# A minibinder against a DUF448 domain-containing protein from an Actinomycetes bacterium

Target sequence: MSERSRTEPVRTCLGCRERSDRNTMLRLVVSGTAGSHVQLSPDPTGARPGRGGWIHPHCLDQAIARRGFGRAFRSGGPFDTSAVESYITALPPQ

Starting binder sequence: QLTVEEQNLQRLKWARRVLRILRKALREGDIDEDVVYVARRQARKAAEFIRDLRANGGPPDVLREARRLRRQFRRILRRIRRALAARQ

Co-folded model of the target and the binder:
């Protein structure tokens, strides 16, 4: 039985593991590979195809430290989060 | 809408949460280069926060806590690296 759908407004953060309104979160997608790394990219509009994971912008380091991406994207990694880091750094303070 | 003071306190709260996760990872031996990366990144972010607080006249208690966190992240980075080196 499905626990949620793509239209549900609540998602679980891969970093802190709390459920939150997706309006407060950033969707991440696998966007390719570079060398031995799986590339993660921000998807702020939510429009990109494929499997997504969700984080609060302040939870990126928690997600990395907990190895949350492997289970979410069904990949052993390693993951390159540099594009996500750059996007978050460029966000205005809230 | 958060004030500057509320933003500062949130940054301290988030850093403390990461430190807790790193300590748990070290305690359980669940460590790798991602855990090193995060520890180093958090130490750098704490140093930047200290610099910003000094430049903008941040409250002494917030500055003191930011310095404490920088020391803790530097310490845990050393401990994680030592534990990884000891595995082989």
């Amino acid at each position: 039985m499905s626990e949620r759908s793509r239209t549900e407004p609540v998602r679980t953060c891969l970093g802190c593991r709390e459920r939150s309104d997706r309006n407060t979160m950033l969707r991440l997608v696998v966007s390719g590979t570079a060398g031995s790394h799986v590339q993660l990219s921000p998807d702020p509009t939510g429009a990109r195809p494929g499997r997504g994971g969700w984080i609060h912008p302040h939870c990126l380091d928690q997600a990395i430290a907990r190895r949350g991406f492997g289970r979410a994207f069904r990949s052993g990694g390693p993951f390159d989060t540099s594009a996500v880091e750059s996007y978050i750094t460029a966000l205005p303070p809230q | 809408q958060l004030t500057v003071e509320e933003q500062n306190l949130q940054r301290l709260k988030w850093a403390r949460r990461v430190l807790r996760i790193l300590r748990k990872a070290l305690r359980e031996g669940d460590i790798d280069e991602d855990v090193v990366y995060v520890a180093r990144r958090q130490a750098r972010k704490a140093a930047e926060f200290i610099r910003d607080l000094r430049a903008n006249g941040g409250p002494p208690d917030v500055l003191r806590e930011a310095r404490r966190l920088r020391r803790q992240f530097r310490r845990i980075l050393r401990r994680i690296r030592r534990a990884l080196a000891a595995r082989q």

Every structure and binding effect described here is a computed prediction; none of these binders was made or tested in a laboratory.

Design 1. The mutations were I21F and D30L, made on the starting binder, which served as the first reference (the best design so far). I21, on the binder's first helix, packed on the target's Q62, A65 and R66. D30, in the loop between the first two helices, paired its charge with the target's R67 and also made a backbone hydrogen bond to it. The pair is expected to hurt binding badly, so the reference stayed as it was. The prediction settled on no dependable pose, so no new contacts can be read. A likely factor is that leucine has no charge to offer R67, but the larger F21 was never tested apart from it.

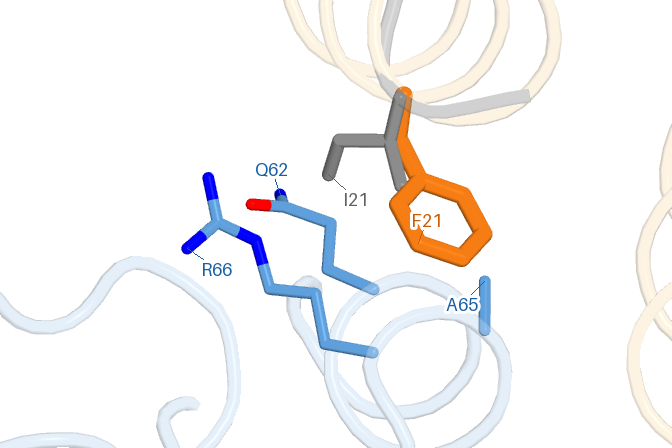
Close-up of I21F laid onto the earlier design's pose, with the old side chain in gray, the new one in orange and the target's Q62, A65 and R66 in blue. Only one of the repeated predictions is pictured each time, with dashes for its possible hydrogen bonds; the text counts only contacts that most of the models share.

Design 2. Four mutations came together: W14S, V18R, Y37H and R41N. On the first helix, W14 packed on and hydrogen-bonded to the target's H58, while V18 only grazed D61 and Q62. On the second helix, Y37 packed on I64 and hydrogen-bonded to E85, and R41 formed salt bridges with D61 and E85. Together they are expected to hurt badly, and the reference was kept. The binder's placement could not be predicted with confidence. Losing R41's positive charge opposite two acids probably contributed, though the four effects cannot be separated.

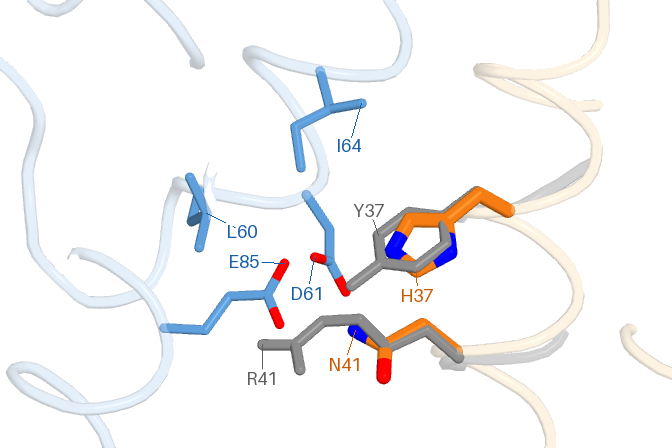
Close-up of Y37H and R41N laid onto the earlier design's pose, near the target's L60, D61, I64 and E85.

Design 3. This design carried Q10R and V35I. Q10, on the first helix, had no steady contact with the target. V35, near the start of the second helix, made only slight contact with the target's A65. The change is expected to help, and this design became the reference. R10 still had no steady contact, whereas I35 now packed on A65 and R67. The larger nonpolar side chain probably filled more of the space there, and the contacts point to it rather than to R10.

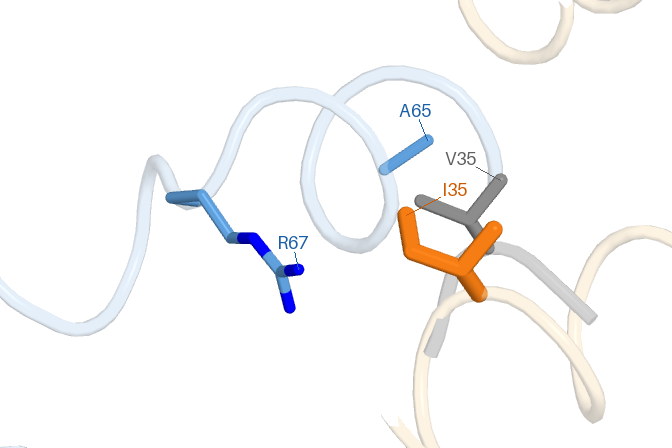
Close-up of V35I beside the target's A65 and R67.

Design 4. The mutations were D30G in the loop and R41Y on the second helix. D30 held the target's R67 by a salt bridge and a backbone hydrogen bond; R41 packed on D61 and E85 and formed a salt bridge with D61. A large loss is expected, and the reference did not change. No trustworthy pose emerged. Both mutations removed a charge that had faced an opposite one, which is a plausible reason, but the design does not show which mattered more.

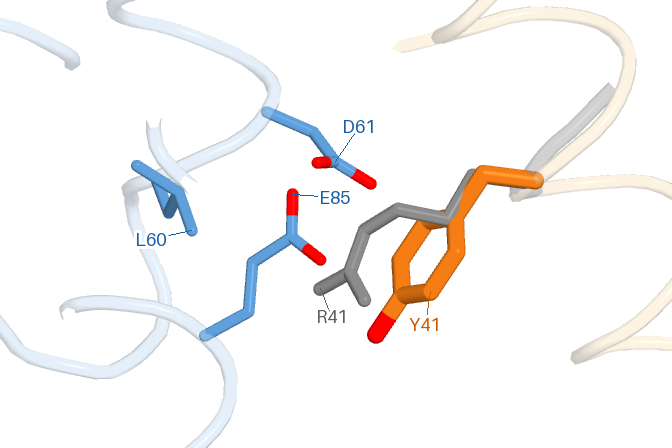
Close-up of R41Y laid onto the earlier design's pose, with the target's L60, D61 and E85.

Design 5. Here V18K, I35A, Y37M and R41M were combined. V18 lightly touched the target's D61 and Q62, I35 packed on A65 and R67, Y37 packed on I64 and hydrogen-bonded to E85, and R41 packed on D61 and E85 with a salt bridge to D61. The set is expected to hurt severely, so it was dropped. Again the predicted placement was too uncertain to read. Methionine cannot replace arginine's charge, which may explain part of the loss; the shares of the other three remain unknown.

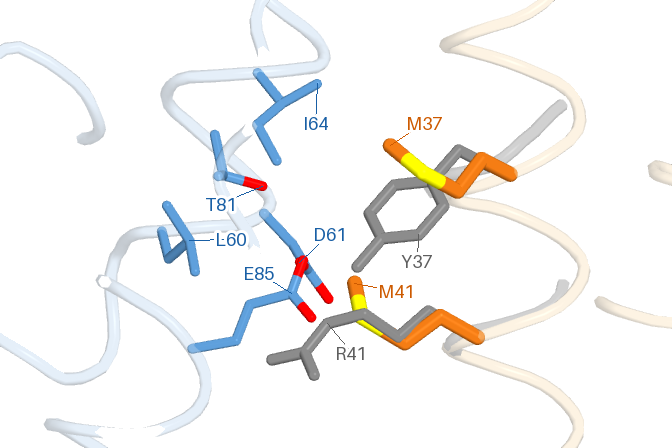
Close-up of Y37M and R41M laid onto the earlier design's pose, around the target's L60, D61, I64, T81 and E85.

Design 6. Two first-helix mutations were made, R17D and I21L. R17 packed on the target's Q62, and I21 packed on Q62, A65 and R66. They are expected to help, and the design became the new reference. D17 had no steady contact, while L21 kept all three of its predecessor's. Elsewhere, V18 now packed on D61 and Q62 and D34 on P78, while L2 lost Q94 and V38 lost A65. Leucine probably suited the site because it stayed nonpolar and similar in size; the contacts do not explain where the gain came from.

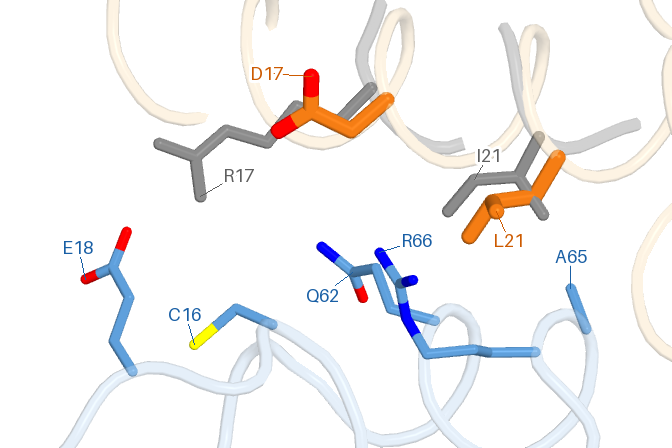
Close-up of R17D and I21L, with the target's C16, E18, Q62, A65 and R66.

Design 7. The mutations L2Y and R44Q altered two residues at the edge of the interface. L2, near the binder's start, made slight contact with the target's Q94, and R44, on the second helix, did the same with E85. No real change in binding is expected, and the reference was retained. Neither new side chain had a steady contact. The unchanged D34 also lost its packing on P78 and its hydrogen bond to the backbone of F79. The even result suggests that none of these contacts counted for much here.

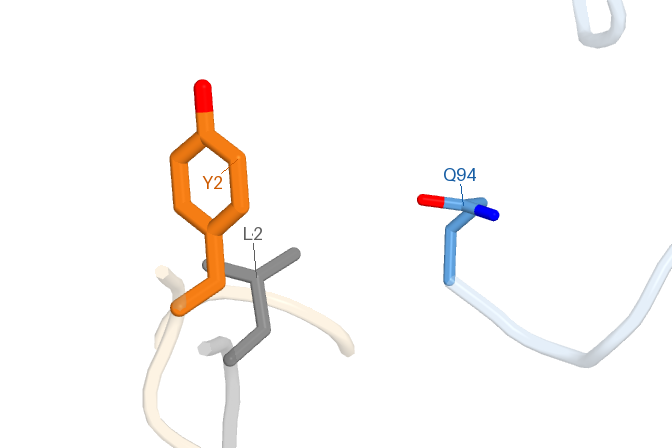
Close-up of L2Y near the target's Q94.

Design 8. R41Y and R44Y placed two tyrosines on the second helix. R41 packed on and formed salt bridges with the target's D61 and E85; R44 barely reached E85. The pair is expected to hurt badly, and the reference stood. No confident placement was found. The likeliest reason is the loss of positive charge facing the two acids, although two added aromatic rings may also have interfered.

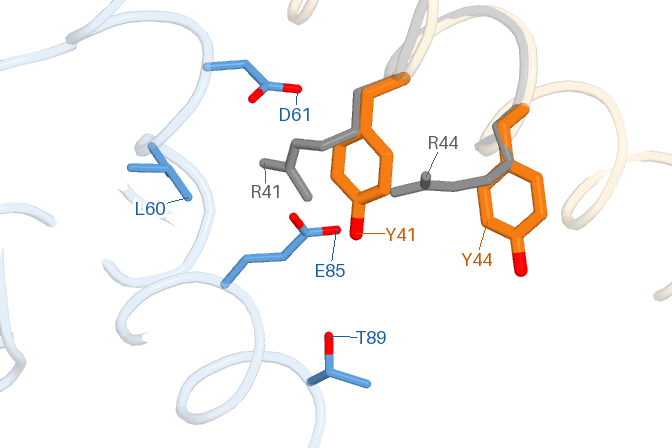
Close-up of R41Y and R44Y laid onto the earlier design's pose, with the target's L60, D61, E85 and T89.

Design 9. With R41N and K45N, two basic residues on the second helix became neutral. R41 had salt bridges with the target's D61 and E85, and K45 had one with D61. The double mutation is expected to hurt, and it was not carried forward. N41 kept a hydrogen bond to D61 but lost E85, and N45 only brushed D61. V18 also stopped packing on D61, and D34 lost P78 and F79. Asparagine is polar but uncharged, so it probably could not make up for the missing salt bridges.

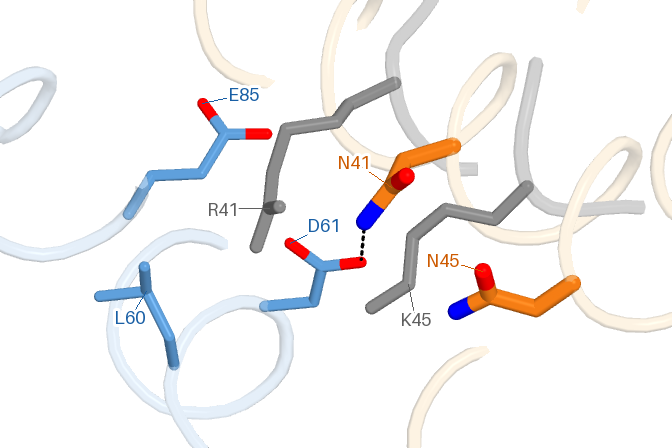
Close-up of R41N and K45N beside the target's L60, D61 and E85.

Design 10. The mutations were V18R, I31W, D34V and Q42R. V18 packed on the target's D61 and Q62, and I31, in the loop, barely met R67. D34 packed on I64 and P78 and hydrogen-bonded to the backbone of F79, while Q42 hydrogen-bonded to D61. Binding is expected to suffer greatly, and the reference remained. The binder sat differently on the target: R18 packed on H58, V34 on R66, W31 had no steady contact, and R42 formed salt bridges with D61 and E85. New salt bridges evidently did not rescue the design, but the shifted pose hides which mutation was to blame.

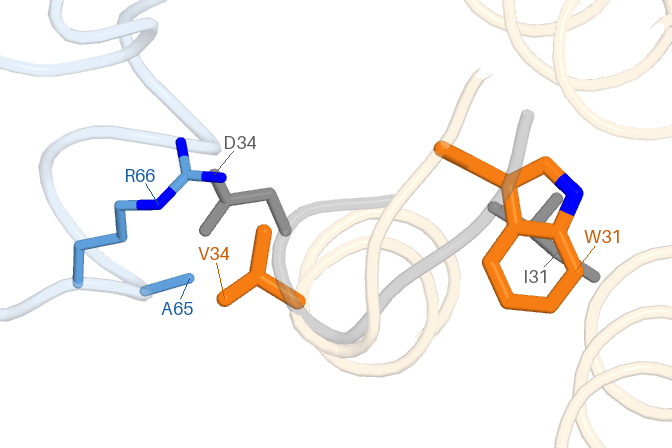
Close-up of I31W and D34V, with the old binder laid onto the new pose, near the target's A65 and R66.

Design 11. Y37R was paired with R81E. Y37 packed on the target's I64 and hydrogen-bonded to E85; R81, on the third helix, had no steady contact. Binding is expected to be about the same, so the reference was kept. Neither R37 nor E81 made a steady contact. Losing the tyrosine's contacts without a clear penalty suggests they were dispensable in this setting, unless R81E offset a loss.

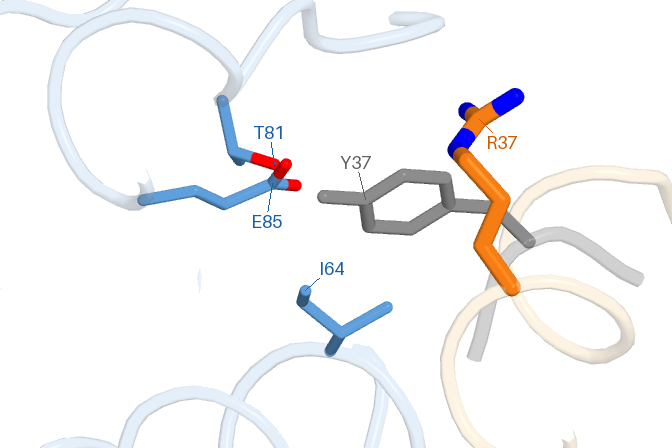
Close-up of Y37R beside the target's I64, T81 and E85.

Design 12. R41T and K45Y changed the same two basic positions as Design 9. R41 bridged the target's D61 and E85, and K45 bridged D61. This version is expected to hurt badly, and the reference did not move. T41 barely touched D61, and Y45 only grazed D61 and E85. V18 lost its packing on D61, and D34 lost P78 and F79. With both positive charges gone and no hydrogen bond in their place, the two acids were probably left poorly matched.

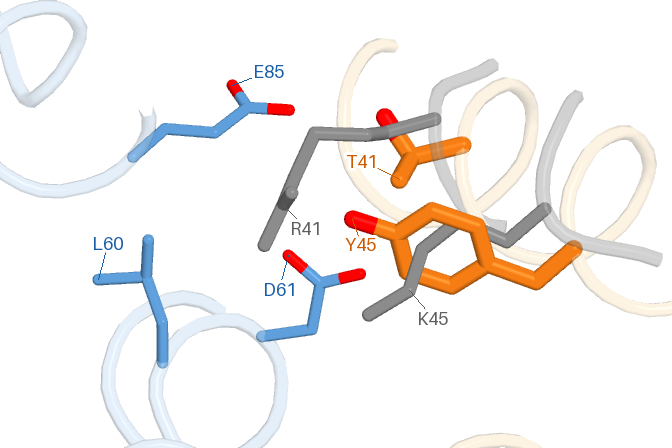
Close-up of R41T and K45Y, with the target's L60, D61 and E85.

Design 13. The mutations were R10Y and D32Y. R10, on the first helix, made slight contact with the target's H58, while D32, in the loop, formed a salt bridge with R67. They are expected to hurt, and the reference was unchanged. Y10 had no steady contact. Y32 packed on R67 and hydrogen-bonded to the backbone of I64, but D30 lost its backbone hydrogen bond to R67, I35 its packing on R67, and D34 its packing on P78. Tyrosine's new contacts probably did not repay the lost negative charge beside R67.

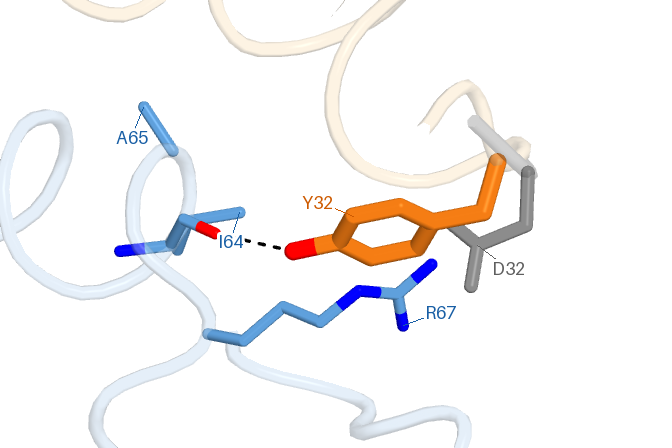
Close-up of D32Y near the target's I64, A65 and R67.

Design 14. L2E and L22R each put a charge in place of a leucine. L2 lightly touched the target's Q94, and L22, on the first helix, lightly touched A65. The result is expected to be much weaker binding, so the mutations were discarded. No pose could be trusted. Arginine's charge probably fits poorly beside nonpolar A65, but L2E was never separated from it.

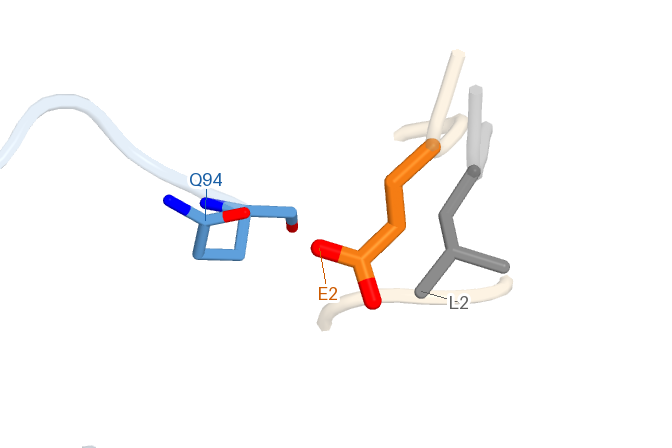
Close-up of L2E laid onto the earlier design's pose, beside the target's Q94.

Design 15. D30N, D34N, I35E and Q42E were introduced together. D30 held the target's R67 by a salt bridge and a backbone hydrogen bond; D34 packed on I64 and P78 and hydrogen-bonded to the backbone of F79; I35 packed on A65 and R67; Q42 hydrogen-bonded to D61. A large loss is expected, and the reference held. N30 kept only the backbone hydrogen bond, N34 lost P78, and E35 traded its packing for a salt bridge with R67. E42 packed on D61 despite its like charge. L22 gained A65, but Y37 lost both I64 and E85. Repulsion between E42 and D61 is one probable cause among several.

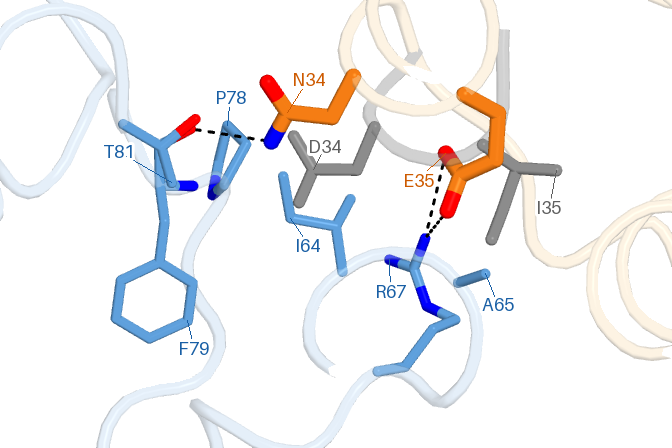
Close-up of D34N and I35E, with the target's I64, A65, R67, P78, F79 and T81.

Design 16. This design combined K13H, W14T, D34A and Y37R. K13 had no steady contact, and W14 packed on the target's H58. D34 packed on I64 and P78 and hydrogen-bonded to the backbone of F79, while Y37 packed on I64 and hydrogen-bonded to E85. The set is expected to help, and it became the reference. H13 remained without steady contact, T14 packed on Q62, A34 barely touched I64, T81 and E85, and R37 formed a salt bridge with E85. D17 now hydrogen-bonded to Q62 and formed a salt bridge with R66, and D30 packed on R67. The added pairings of opposite charge are a likely reason, though no single mutation can claim the gain.

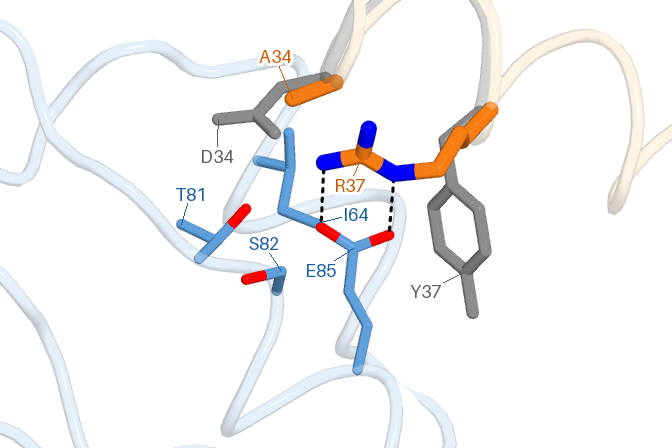
Close-up of D34A and Y37R, with the old binder laid onto the new pose, near the target's I64, T81, S82 and E85.

Design 17. A34L and V38K were made on the second helix. A34 barely touched the target's I64, T81 and E85, and V38 packed on D61 and I64. They are expected to hurt badly, leaving the reference in place. The prediction gave no reliable pose. A charged lysine is probably a poor replacement for valine beside I64, but the bulkier L34 may have done harm as well.

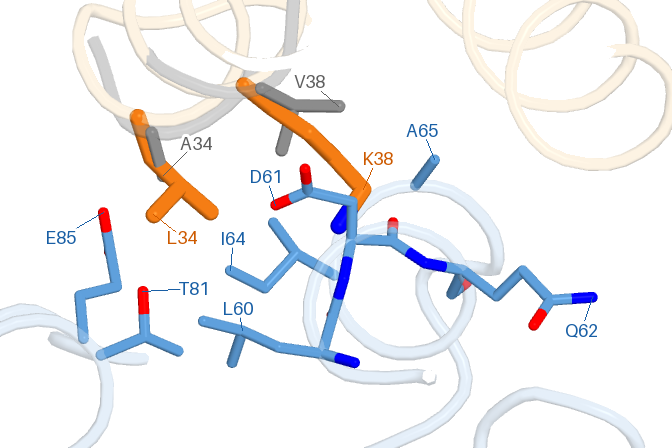
Close-up of A34L and V38K laid onto the earlier design's pose, around the target's L60, D61, Q62, I64, A65, T81 and E85.

Design 18. D30L removed one charge and R41E reversed another. D30 packed on and formed a salt bridge with the target's R67; R41 formed salt bridges with D61 and E85 and packed on E85. Binding is expected to be hurt badly, and the reference was retained. L30 still packed on R67 but without the salt bridge, E41 barely touched D61, and I35 lost A65 and R67. Glutamate shares the negative charge of D61 and E85, so repulsion probably contributed.

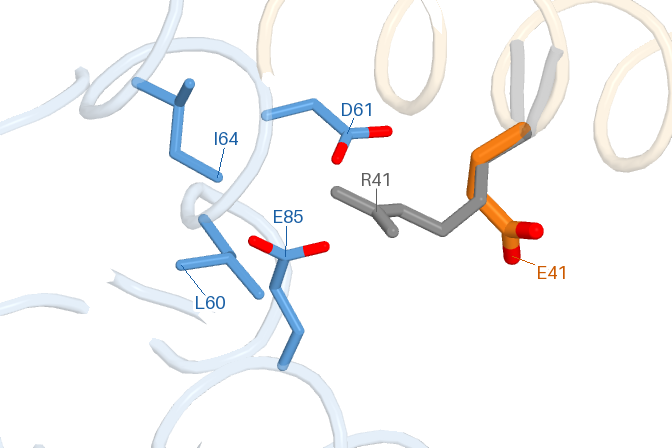
Close-up of R41E beside the target's L60, D61, I64 and E85.

Design 19. R10Q and R41N were tried together. R10 barely touched the target's H58, and R41 formed salt bridges with D61 and E85. The pair is expected to hurt, and the reference was not replaced. Q10 had no steady contact, and N41 hydrogen-bonded to D61 but no longer reached E85. R37 packed on E85, while V18 lost D61. The missing charge at position 41 is the likelier cause, since R10 had so little contact to lose.

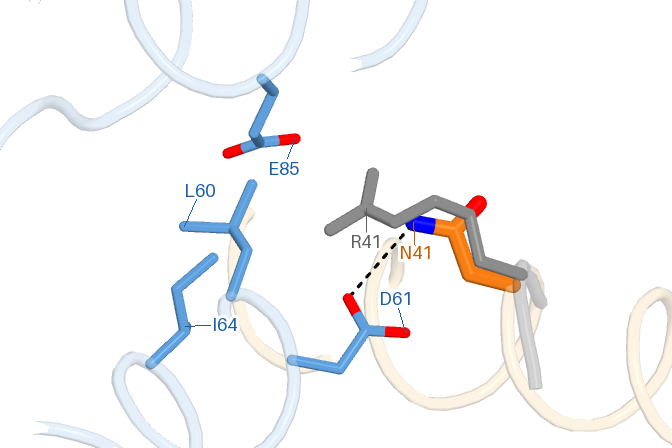
Close-up of R41N, with the target's L60, D61, I64 and E85.

The best design overall was Design 16, which is expected to bind far better than the starting binder.

Final binder sequence: QLTVEEQNLRRLHTARDVLRLLRKALREGDIDEAIVRVARRQARKAAEFIRDLRANGGPPDVLREARRLRRQFRRILRRIRRALAARQ

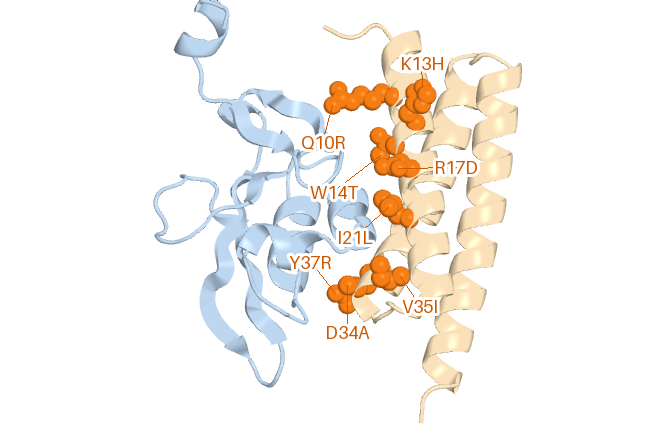
The whole final complex, with the target in pale blue, the binder in pale orange and the side chains that differ from the start as orange spheres.

What this target wants from a binder, as far as the predictions go, is a second helix that presents positive charge to its acidic D61 and E85. Arginine at binder position 41 is the clearest case: asparagine, threonine, methionine, tyrosine and glutamate all appeared in losing designs, though always with other mutations. K45 is favored for the same reason, but was changed only alongside R41. R37 can add a salt bridge to E85, yet it formed in one design and not in another. More positive charge is not always better, as Q42R belonged to a losing set.

The target's R67 favors the opposite charge. Aspartate at loop positions 30 and 32 supplies it, and every replacement tried there came in a design expected to be worse. D17 may help in the same way by pairing with R66.

Between these charges, the predictions favor nonpolar side chains of modest size against I64, A65 and the neighboring parts of D61 and Q62: V18, L21, L22, I35 and V38. At position 35, isoleucine looked better than valine, while alanine and glutamate appeared only in losing sets. Charged replacements at 18, 22 and 38 did too. Position 34 seems to tolerate a small alanine, whereas leucine, valine and asparagine there came with losses.

The advice is therefore to keep the charges matched, keep the nonpolar strip nonpolar, and avoid neutralizing or reversing R41. Because the mutations were made in groups, most of these preferences are likely rather than proven, even within the predictions.